A methionine on a strand of the target, flanked by an arginine and an aspartate, offers a binder a greasy foothold between opposite charges. The target is a DUF551 domain-containing protein from Eubacterium, and its designed partner is a minibinder of 63 residues.

Target sequence: MPVQIDMKMPESCEACPFPSYGSHGIFCAAMKRYADIPEDEIWERRADDCPLVETEDRNWHVMADGDLPQKEDQYLVTISANGFVEVLKGFWKHGRMDFINEDGCYFDDLNLVATAWMKWPEPWEGAEK

Starting binder: SYSPKYIATVREAARYVLAEFGIEYSPEKEEALAGEVLRRFRKPIPPAEVRRFLRQLLREAQQ

Predicted starting complex, target first:
């Protein structure tokens, strides 16, 4: 299972904490090998073989931080209700700053406090084979 | 201090609650309600909690 690190995706290898200068170019600690990038390009881009993958789509967006859905769409939603926490699906509505369930009821009207949301996952790609 | 994103969320929730209560919008009323949230809670809270607090505040003010 891969590990995750709490950092923003670097814009370039120069901005990244993992690369360093080595005897054969740019050594990347995340890969434990020399990165596929010329030394004169590290200010402009990440290496072609950079292993870093953004997990923004897999991370919870905390609504108390002001991080609200940008599109009216279906999401996974963490709710808090009467001492318990659950994950429900909800459709975001800009007009009430809240989600509705499959029956069209707002979470607010059901006494469910939406605390965080996550993008609806894409189907498993292997299902096409 | 609170982030601009959070403050914007609180203000938007205040606008919604004002409309919910049929109160004529003014920037002063929105600012006053937002201020009450920011004074009451030491850390940011989700919009649902902001609305809940503001509804309670307005209900009590109408008694």
């Amino acid at each position: 299972m891969p590990v995750q690190i709490d950092m923003k995706m670097p814009e370039s290898c120069e901005a990244c904490p993992f690369p360093s200068y080595g005897s054969h170019g740019i050594f990347c600690a995340a890969m434990k090998r020399y990165a596929d990038i010329p030394e004169d390009e590290i200010w402009e881009r990440r290496a072609d073989d950079c292993p870093l993958v953004e997990t923004e789509d897999r991370n919870w967006h905390v609504m108390a931080d002001g991080d609200l859905p940008q599109k009216e769409d279906q999401y996974l939603v963490t709710i808090s209700a009467n001492g318990f926490v659950e994950v429900l699906k909800g459709f975001w509505k800009h007009g009430r700053m809240d989600f509705i369930n499959e029956d069209g009821c707002y979470f607010d009207d059901l006494n469910l406090v939406a605390t965080a949301w996550m993008k609806w996952p894409e189907p498993w790609e292997g299902a096409e084979k | 201090s609170y982030s601009p994103k959070y403050i914007a969320t609180v203000r938007e929730a205040a606008r919604y609650v004002l409309a919910e209560f049929g109160i004529e919008y003014s920037p002063e009323k929105e600012e006053a309600l937002a201020g009450e949230v920011l004074r009451r809670f030491r850390k940011p809270i989700p919009p649902a909690e902001v609305r809940r607090f503001l509804r309670q505040l307005l209900r009590e003010a109408q008694q």

That methionine is the target's M97. At the start, the binder's helix 1 lies against it, its neighbor R96 and the target loop holding G66 and L68. A binder loop passes target A64 and leads into helix 3, which meets the target's M63, M97 and V113 and forms salt bridges with its D98 and D108.

All structures and binding effects here come from computation rather than measurement. Each mutant is made from, and compared with, the best design so far, called the incumbent.

Binder A48, in helix 3, rests against target V113. What happens when A48Y puts an aromatic ring there?

Prediction: The replacement is computed to be strongly unfavorable, and the starting design stays. The mutant cannot be placed on the target with confidence. A likely reason is that tyrosine needs far more room than this spot offers.

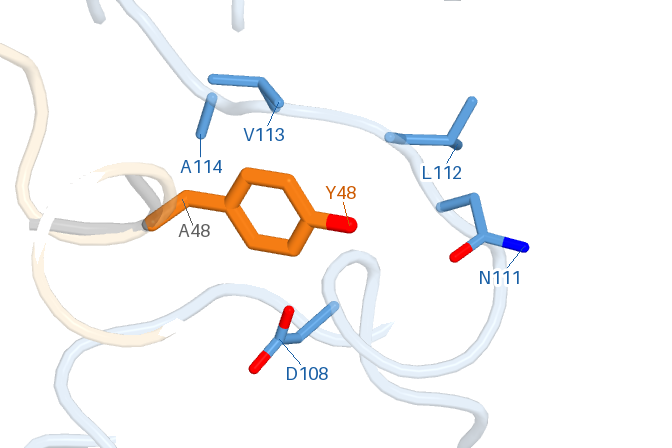
A48Y laid onto the earlier pose, with the old side chain gray, the new one orange, and target residues including L112, V113 and A114 blue. These views use one predicted model apiece and draw its polar contacts as dashes; a bond that most other predictions lack is treated as absent in the text.

In helix 1, binder T9 touches target G66 and L68. How does T9R fare?

Prediction: This mutant is computed to be highly unfavorable and is dropped. No reliable binding arrangement emerges, perhaps because arginine brings a charge onto a largely nonpolar patch.

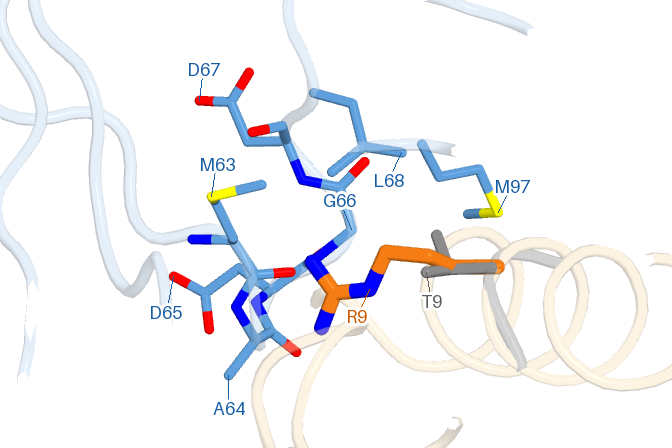
T9R laid onto the earlier pose, near target G66, D67, L68 and M97.

What does T9M do at that same contact with target G66 and L68?

Prediction: Methionine is computed to be favorable, and T9M enters the incumbent. It keeps both partners, while binder K5, Y6 and A13 gain contacts with target D67, A64 and M97, respectively. Binder P47 leaves target M97, and binder R51 loses its hydrogen bond to the target's R96 backbone. A flexible, uncharged chain probably fits this patch better than short threonine or charged arginine.

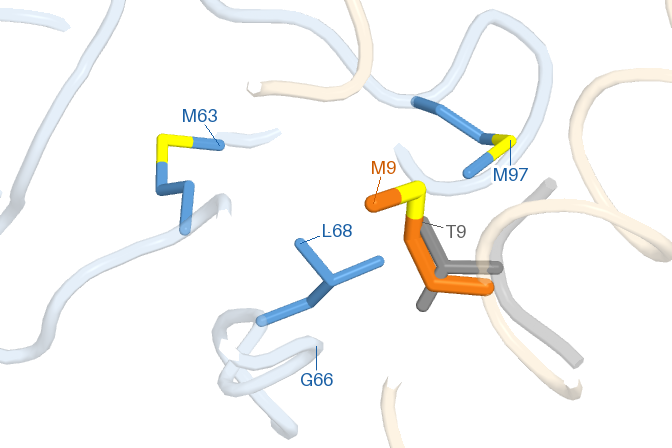
T9M with target M63, G66, L68 and M97.

Binder E12, a turn further along helix 1, leans on target M97. What follows from E12Y?

Prediction: The change is computed to be unfavorable, so E12 remains. The tyrosine still meets target M97 and hydrogen-bonds to the backbone of target G95, and binder P47 and R51 recover their lost contacts. However, binder M9 leaves target G66 and L68, and binder K5 leaves target D67. The ring may win its local bond by tilting the helix off that loop.

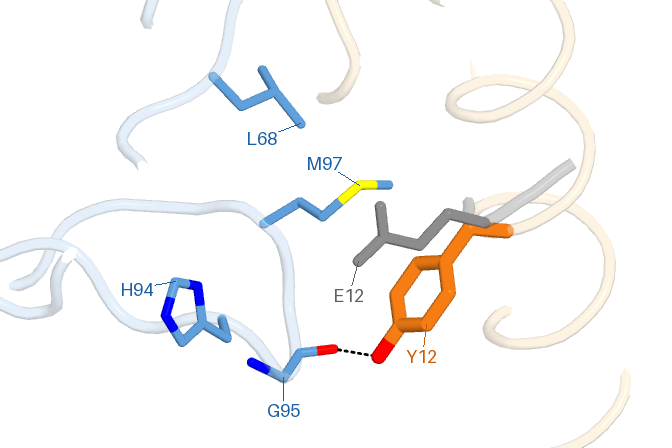
E12Y with target L68, H94, G95 and M97.

Binder R42 sits in the loop before helix 3, with no lasting target contact. Does R42P matter?

Prediction: It is computed to be neutral, and the incumbent stands. Proline finds no steady partner either, and binder K5 loses touch with target D67. Stiffening the loop here seems to offer little.

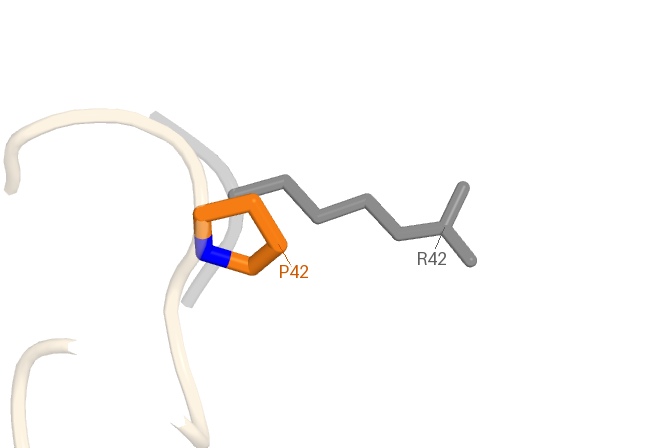
R42P, with no target residue close enough to draw.

Binder A13, in helix 1, touches target M97. What is the effect of A13V?

Prediction: Valine is computed to be neutral and is not kept. It meets the same methionine, and its short branches apparently add little useful packing.

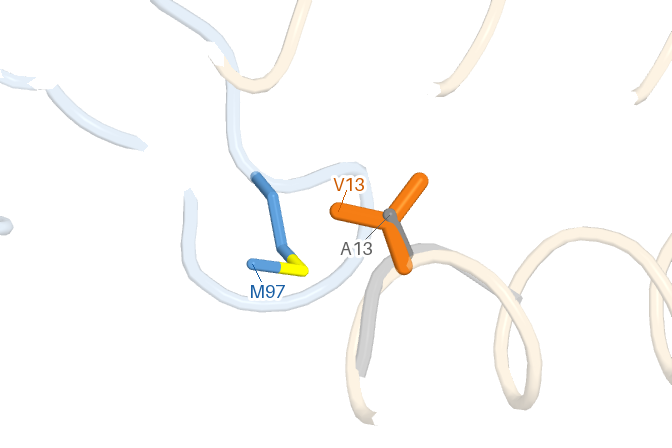
A13V beside target M97.

In helix 3, binder E49 lies against target V113. How does the nonpolar replacement E49V perform?

Prediction: E49V is computed to be strongly unfavorable, leaving the incumbent in place. There is no dependable model of the complex, so contacts cannot explain the result. Valine, branched near the backbone, may suit this helix less well than glutamate.

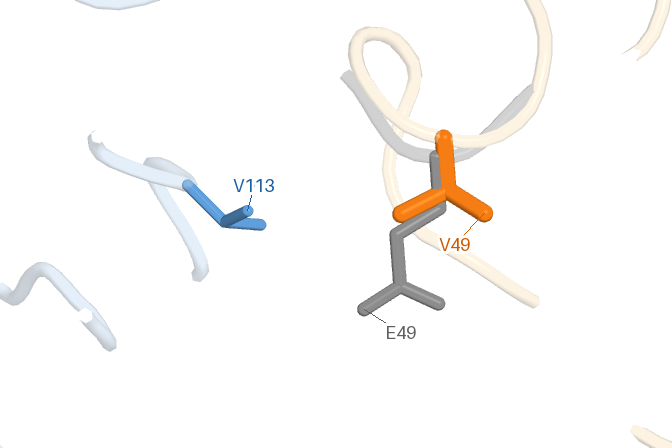
E49V beside target V113.

Binder A19, in helix 1, has no steady target partner, while binder P44, in the loop, rests on target A64. What comes of A19G and P44G together?

Prediction: The pair is computed to be favorable, and both are carried forward. Binder G19 still lacks a partner, and G44 only grazes target A64. Elsewhere, binder Y6 gains target D65, and binder R51 again bonds to the target's R96 backbone. Added flexibility may let the binder settle better, but neither replacement can be credited alone.

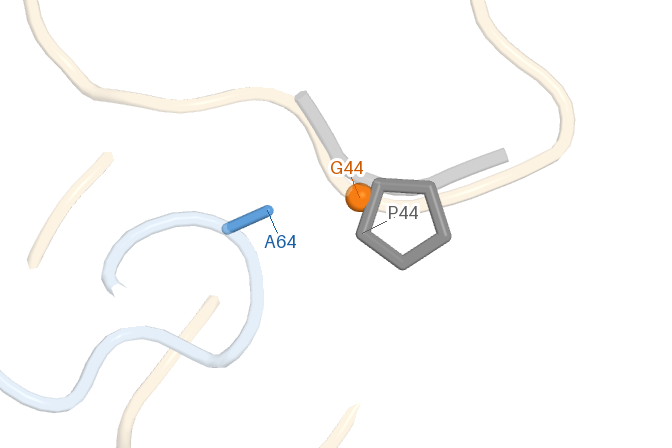
P44G beside target A64.

Binder Y6, in helix 1, covers target A64, D65 and G66, and the binder's loop residue P46 brushes target M63, A64 and V113 through T115. What happens with Y6R plus P46M?

Prediction: Together they are computed to be very unfavorable, and neither is kept. The binder's placement becomes uncertain. Losing the aromatic ring, losing proline's rigidity, or both could be responsible.

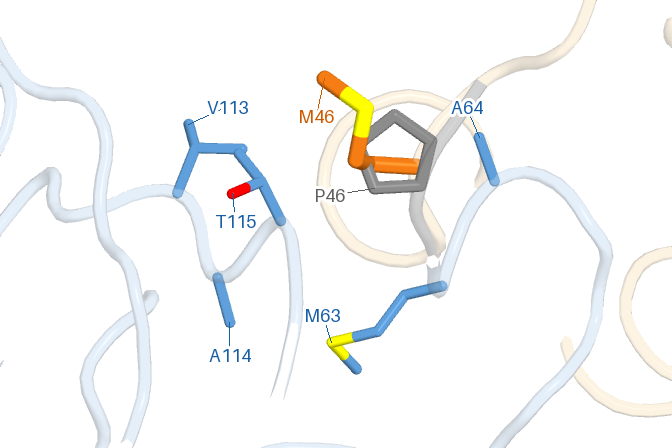
P46M with target M63, A64, V113, A114 and T115.

Binder I45, in the same loop, only skims target M63 and A64. What does trimming it with I45A do?

Prediction: The trim is computed to be unfavorable, so I45 stays. The alanine's backbone hydrogen-bonds to that of target A64, and binder P46 and P47 gain target A64 and M97, respectively. Yet binder Y6 loses target A64 and D65. As with E12Y, a new hydrogen bond seems not to repay the packing lost along helix 1.

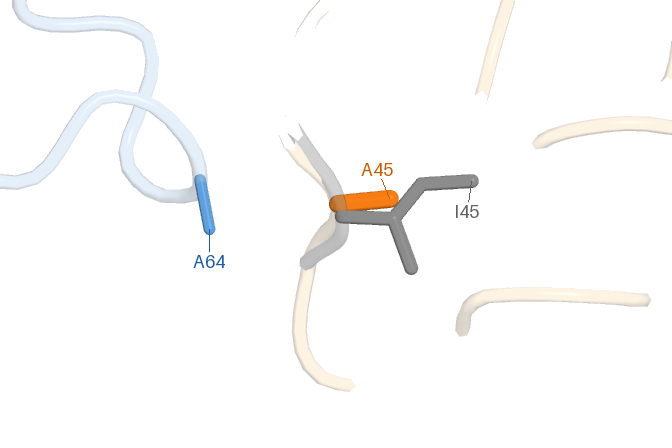
I45A beside target A64.

Binder Q56, in helix 3, makes no persistent contact with the target. Does adding a charge through Q56E change anything?

Prediction: The charge is computed to be neutral in effect, and the incumbent is unchanged. Glutamate also has no steady partner, which probably explains the indifference.

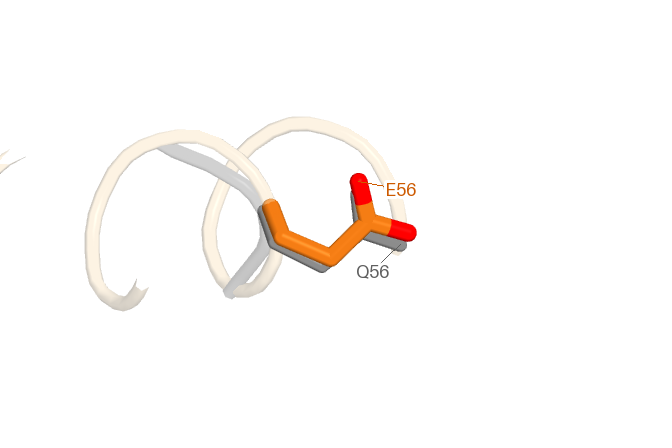
Q56E, with no target residue near enough to show.

Binder M9 now touches target G66, L68 and M97, and binder A48 still meets target V113. How do M9R and A48E fare in combination?

Prediction: This mutant is computed to be strongly unfavorable and is discarded, with no trustworthy bound structure. Both replacements put charge against nonpolar surface. The earlier T9R result suggests that arginine could be enough, so the share owed to A48E is unknown.

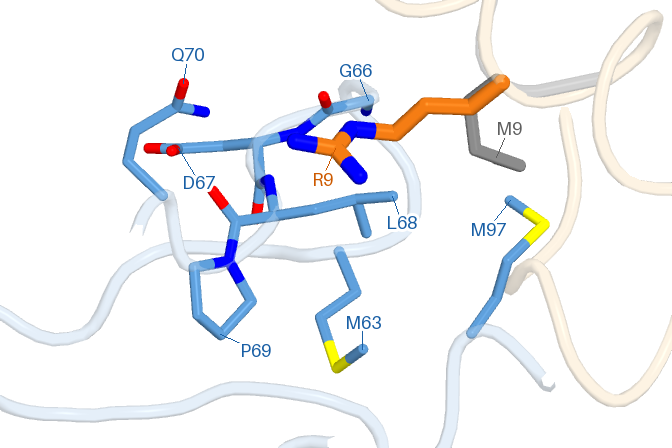
M9R laid onto the earlier pose, near target G66, D67, L68 and M97.

In helix 1, binder K5 lies along target G66 and D67, and binder A13 faces target M97. What results from K5V with A13L?

Prediction: The combination is computed to be neutral, so the incumbent holds. The valine touches target G66 but not D67, and the leucine meets target M97, which binder M9 no longer reaches. Either both replacements matter little or their effects cancel.

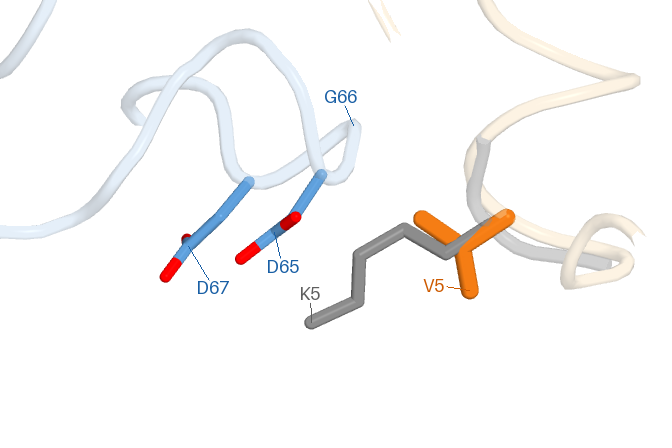
K5V with target D65, G66 and D67.

What about A13L alone, at the alanine's contact with target M97?

Prediction: On its own, leucine is computed to be favorable and joins the incumbent. It packs against target M97, plausibly reaching further over it than alanine or valine can. Binder P46 and R51 gain packing with target V113 and D108, respectively, while binder M9 loses target M97 and binder P47 loses target L68. The comparison implies that K5V cancels this benefit in the previous mutant, perhaps by removing a positive chain beside the target's acidic D67.

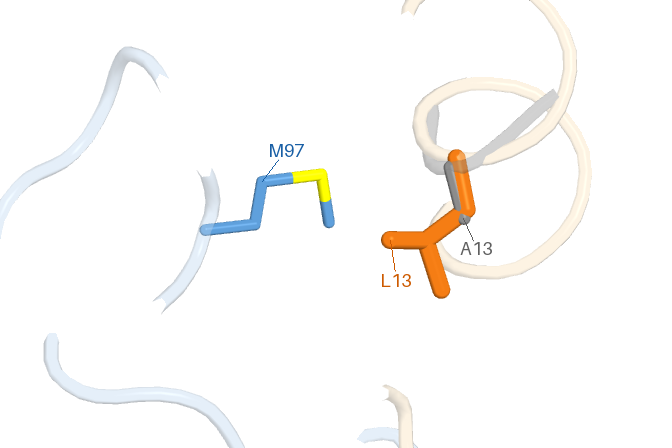
A13L beside target M97.

Binder L54, in helix 3, has no regular target contact. How does its isomer do in L54I?

Prediction: The swap is computed to be neutral and is not adopted. Isoleucine likewise finds no lasting partner, and the binder seems to tolerate either shape.

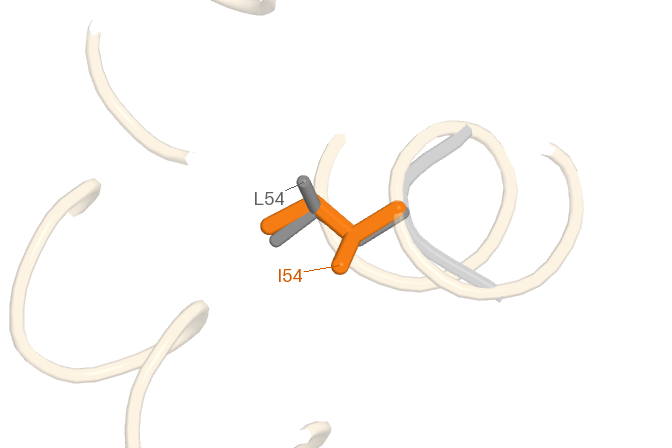
L54I, with no target residue within drawing range.

In helix 1, binder A8 lacks a steady partner, while binder E12 still touches target M97. What is the outcome of A8E with E12Y?

Prediction: These replacements are computed to be highly unfavorable, and the incumbent remains. No convincing docked arrangement appears. Tyrosine is a suspect given its earlier showing, but the incumbent has since changed, so the larger loss cannot be assigned to A8E.

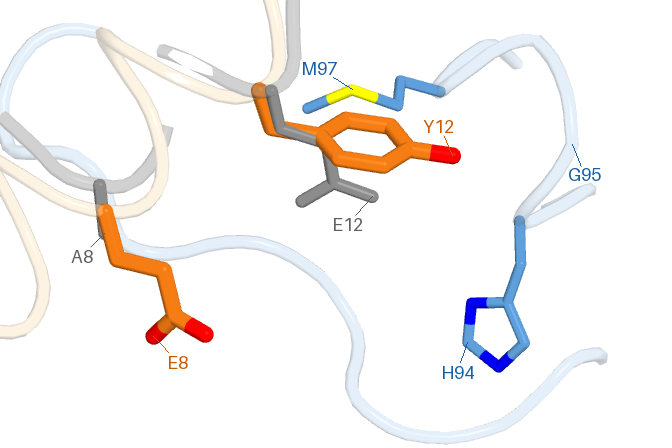
E12Y and A8E laid onto the earlier pose, with target H94, G95 and M97.

Binder V50, in helix 3, has no sustained target contact. What if V50I accompanies E12Y, which replaces the glutamate lying on target M97?

Prediction: This pairing too is computed to be strongly unfavorable and is set aside, its position on the target unresolved. Every mutant containing E12Y loses ground, which points toward the ring, although V50I is never tested alone.

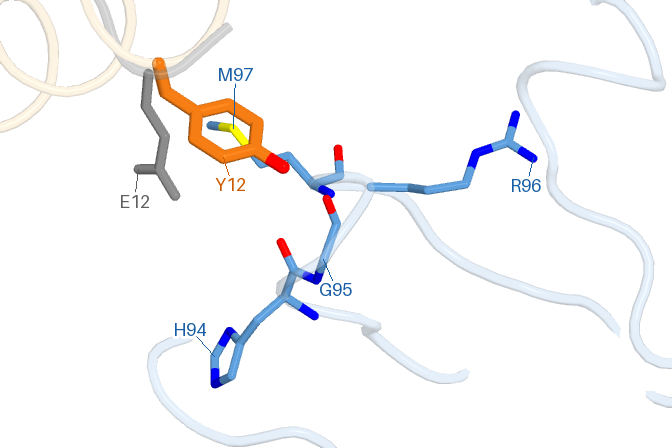
E12Y with target H94, G95, R96 and M97.

The best design overall carries T9M, A13L, A19G and P44G. Relative to the start, this set is computed to be strongly favorable, and the interface is predicted with confidence.

Final binder: SYSPKYIAMVRELARYVLGEFGIEYSPEKEEALAGEVLRRFRKGIPPAEVRRFLRQLLREAQQ

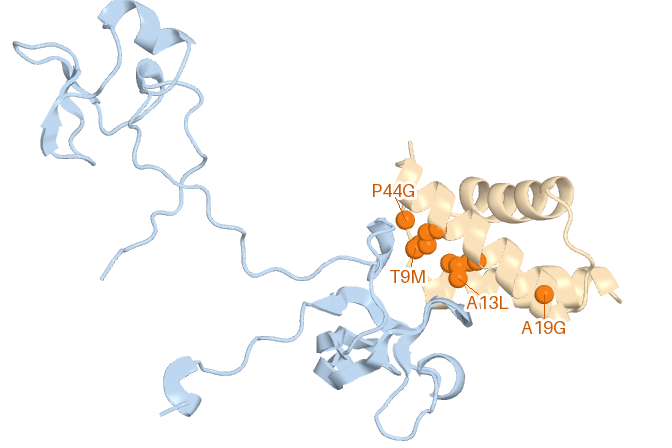
The final complex, with the target pale blue, the binder pale orange and side chains that differ from the start as orange spheres.

What does this target want from a binder? Along helix 1, the predictions favor long, nonpolar side chains: methionine at position 9 against target G66 and L68, and leucine at 13 against target M97. Around them, they favor keeping binder K5 by target G66, Y6 across target A64 to G66, and E12 on target M97. Binder Y16, never varied, packs against and hydrogen-bonds to target R96.

Near target V113, the predictions favor the binder's small A48 and its E49, with P46 alongside and P47 on target M63. Binder R51 forms modelled salt bridges with target D98 and D108, and binder R55 with target D108, though no mutant tests either arginine. Isoleucine is preferred to alanine at binder position 45, and the glycines at 19 and 44 are supported only as a pair.

The predictions argue against arginine at binder position 9, tyrosine at 12 or 48, valine at 49 and probably at 5, and Y6R combined with P46M. They also suggest caution over any new hydrogen bond that comes at the cost of helix 1's packing on the target loop from A64 to L68.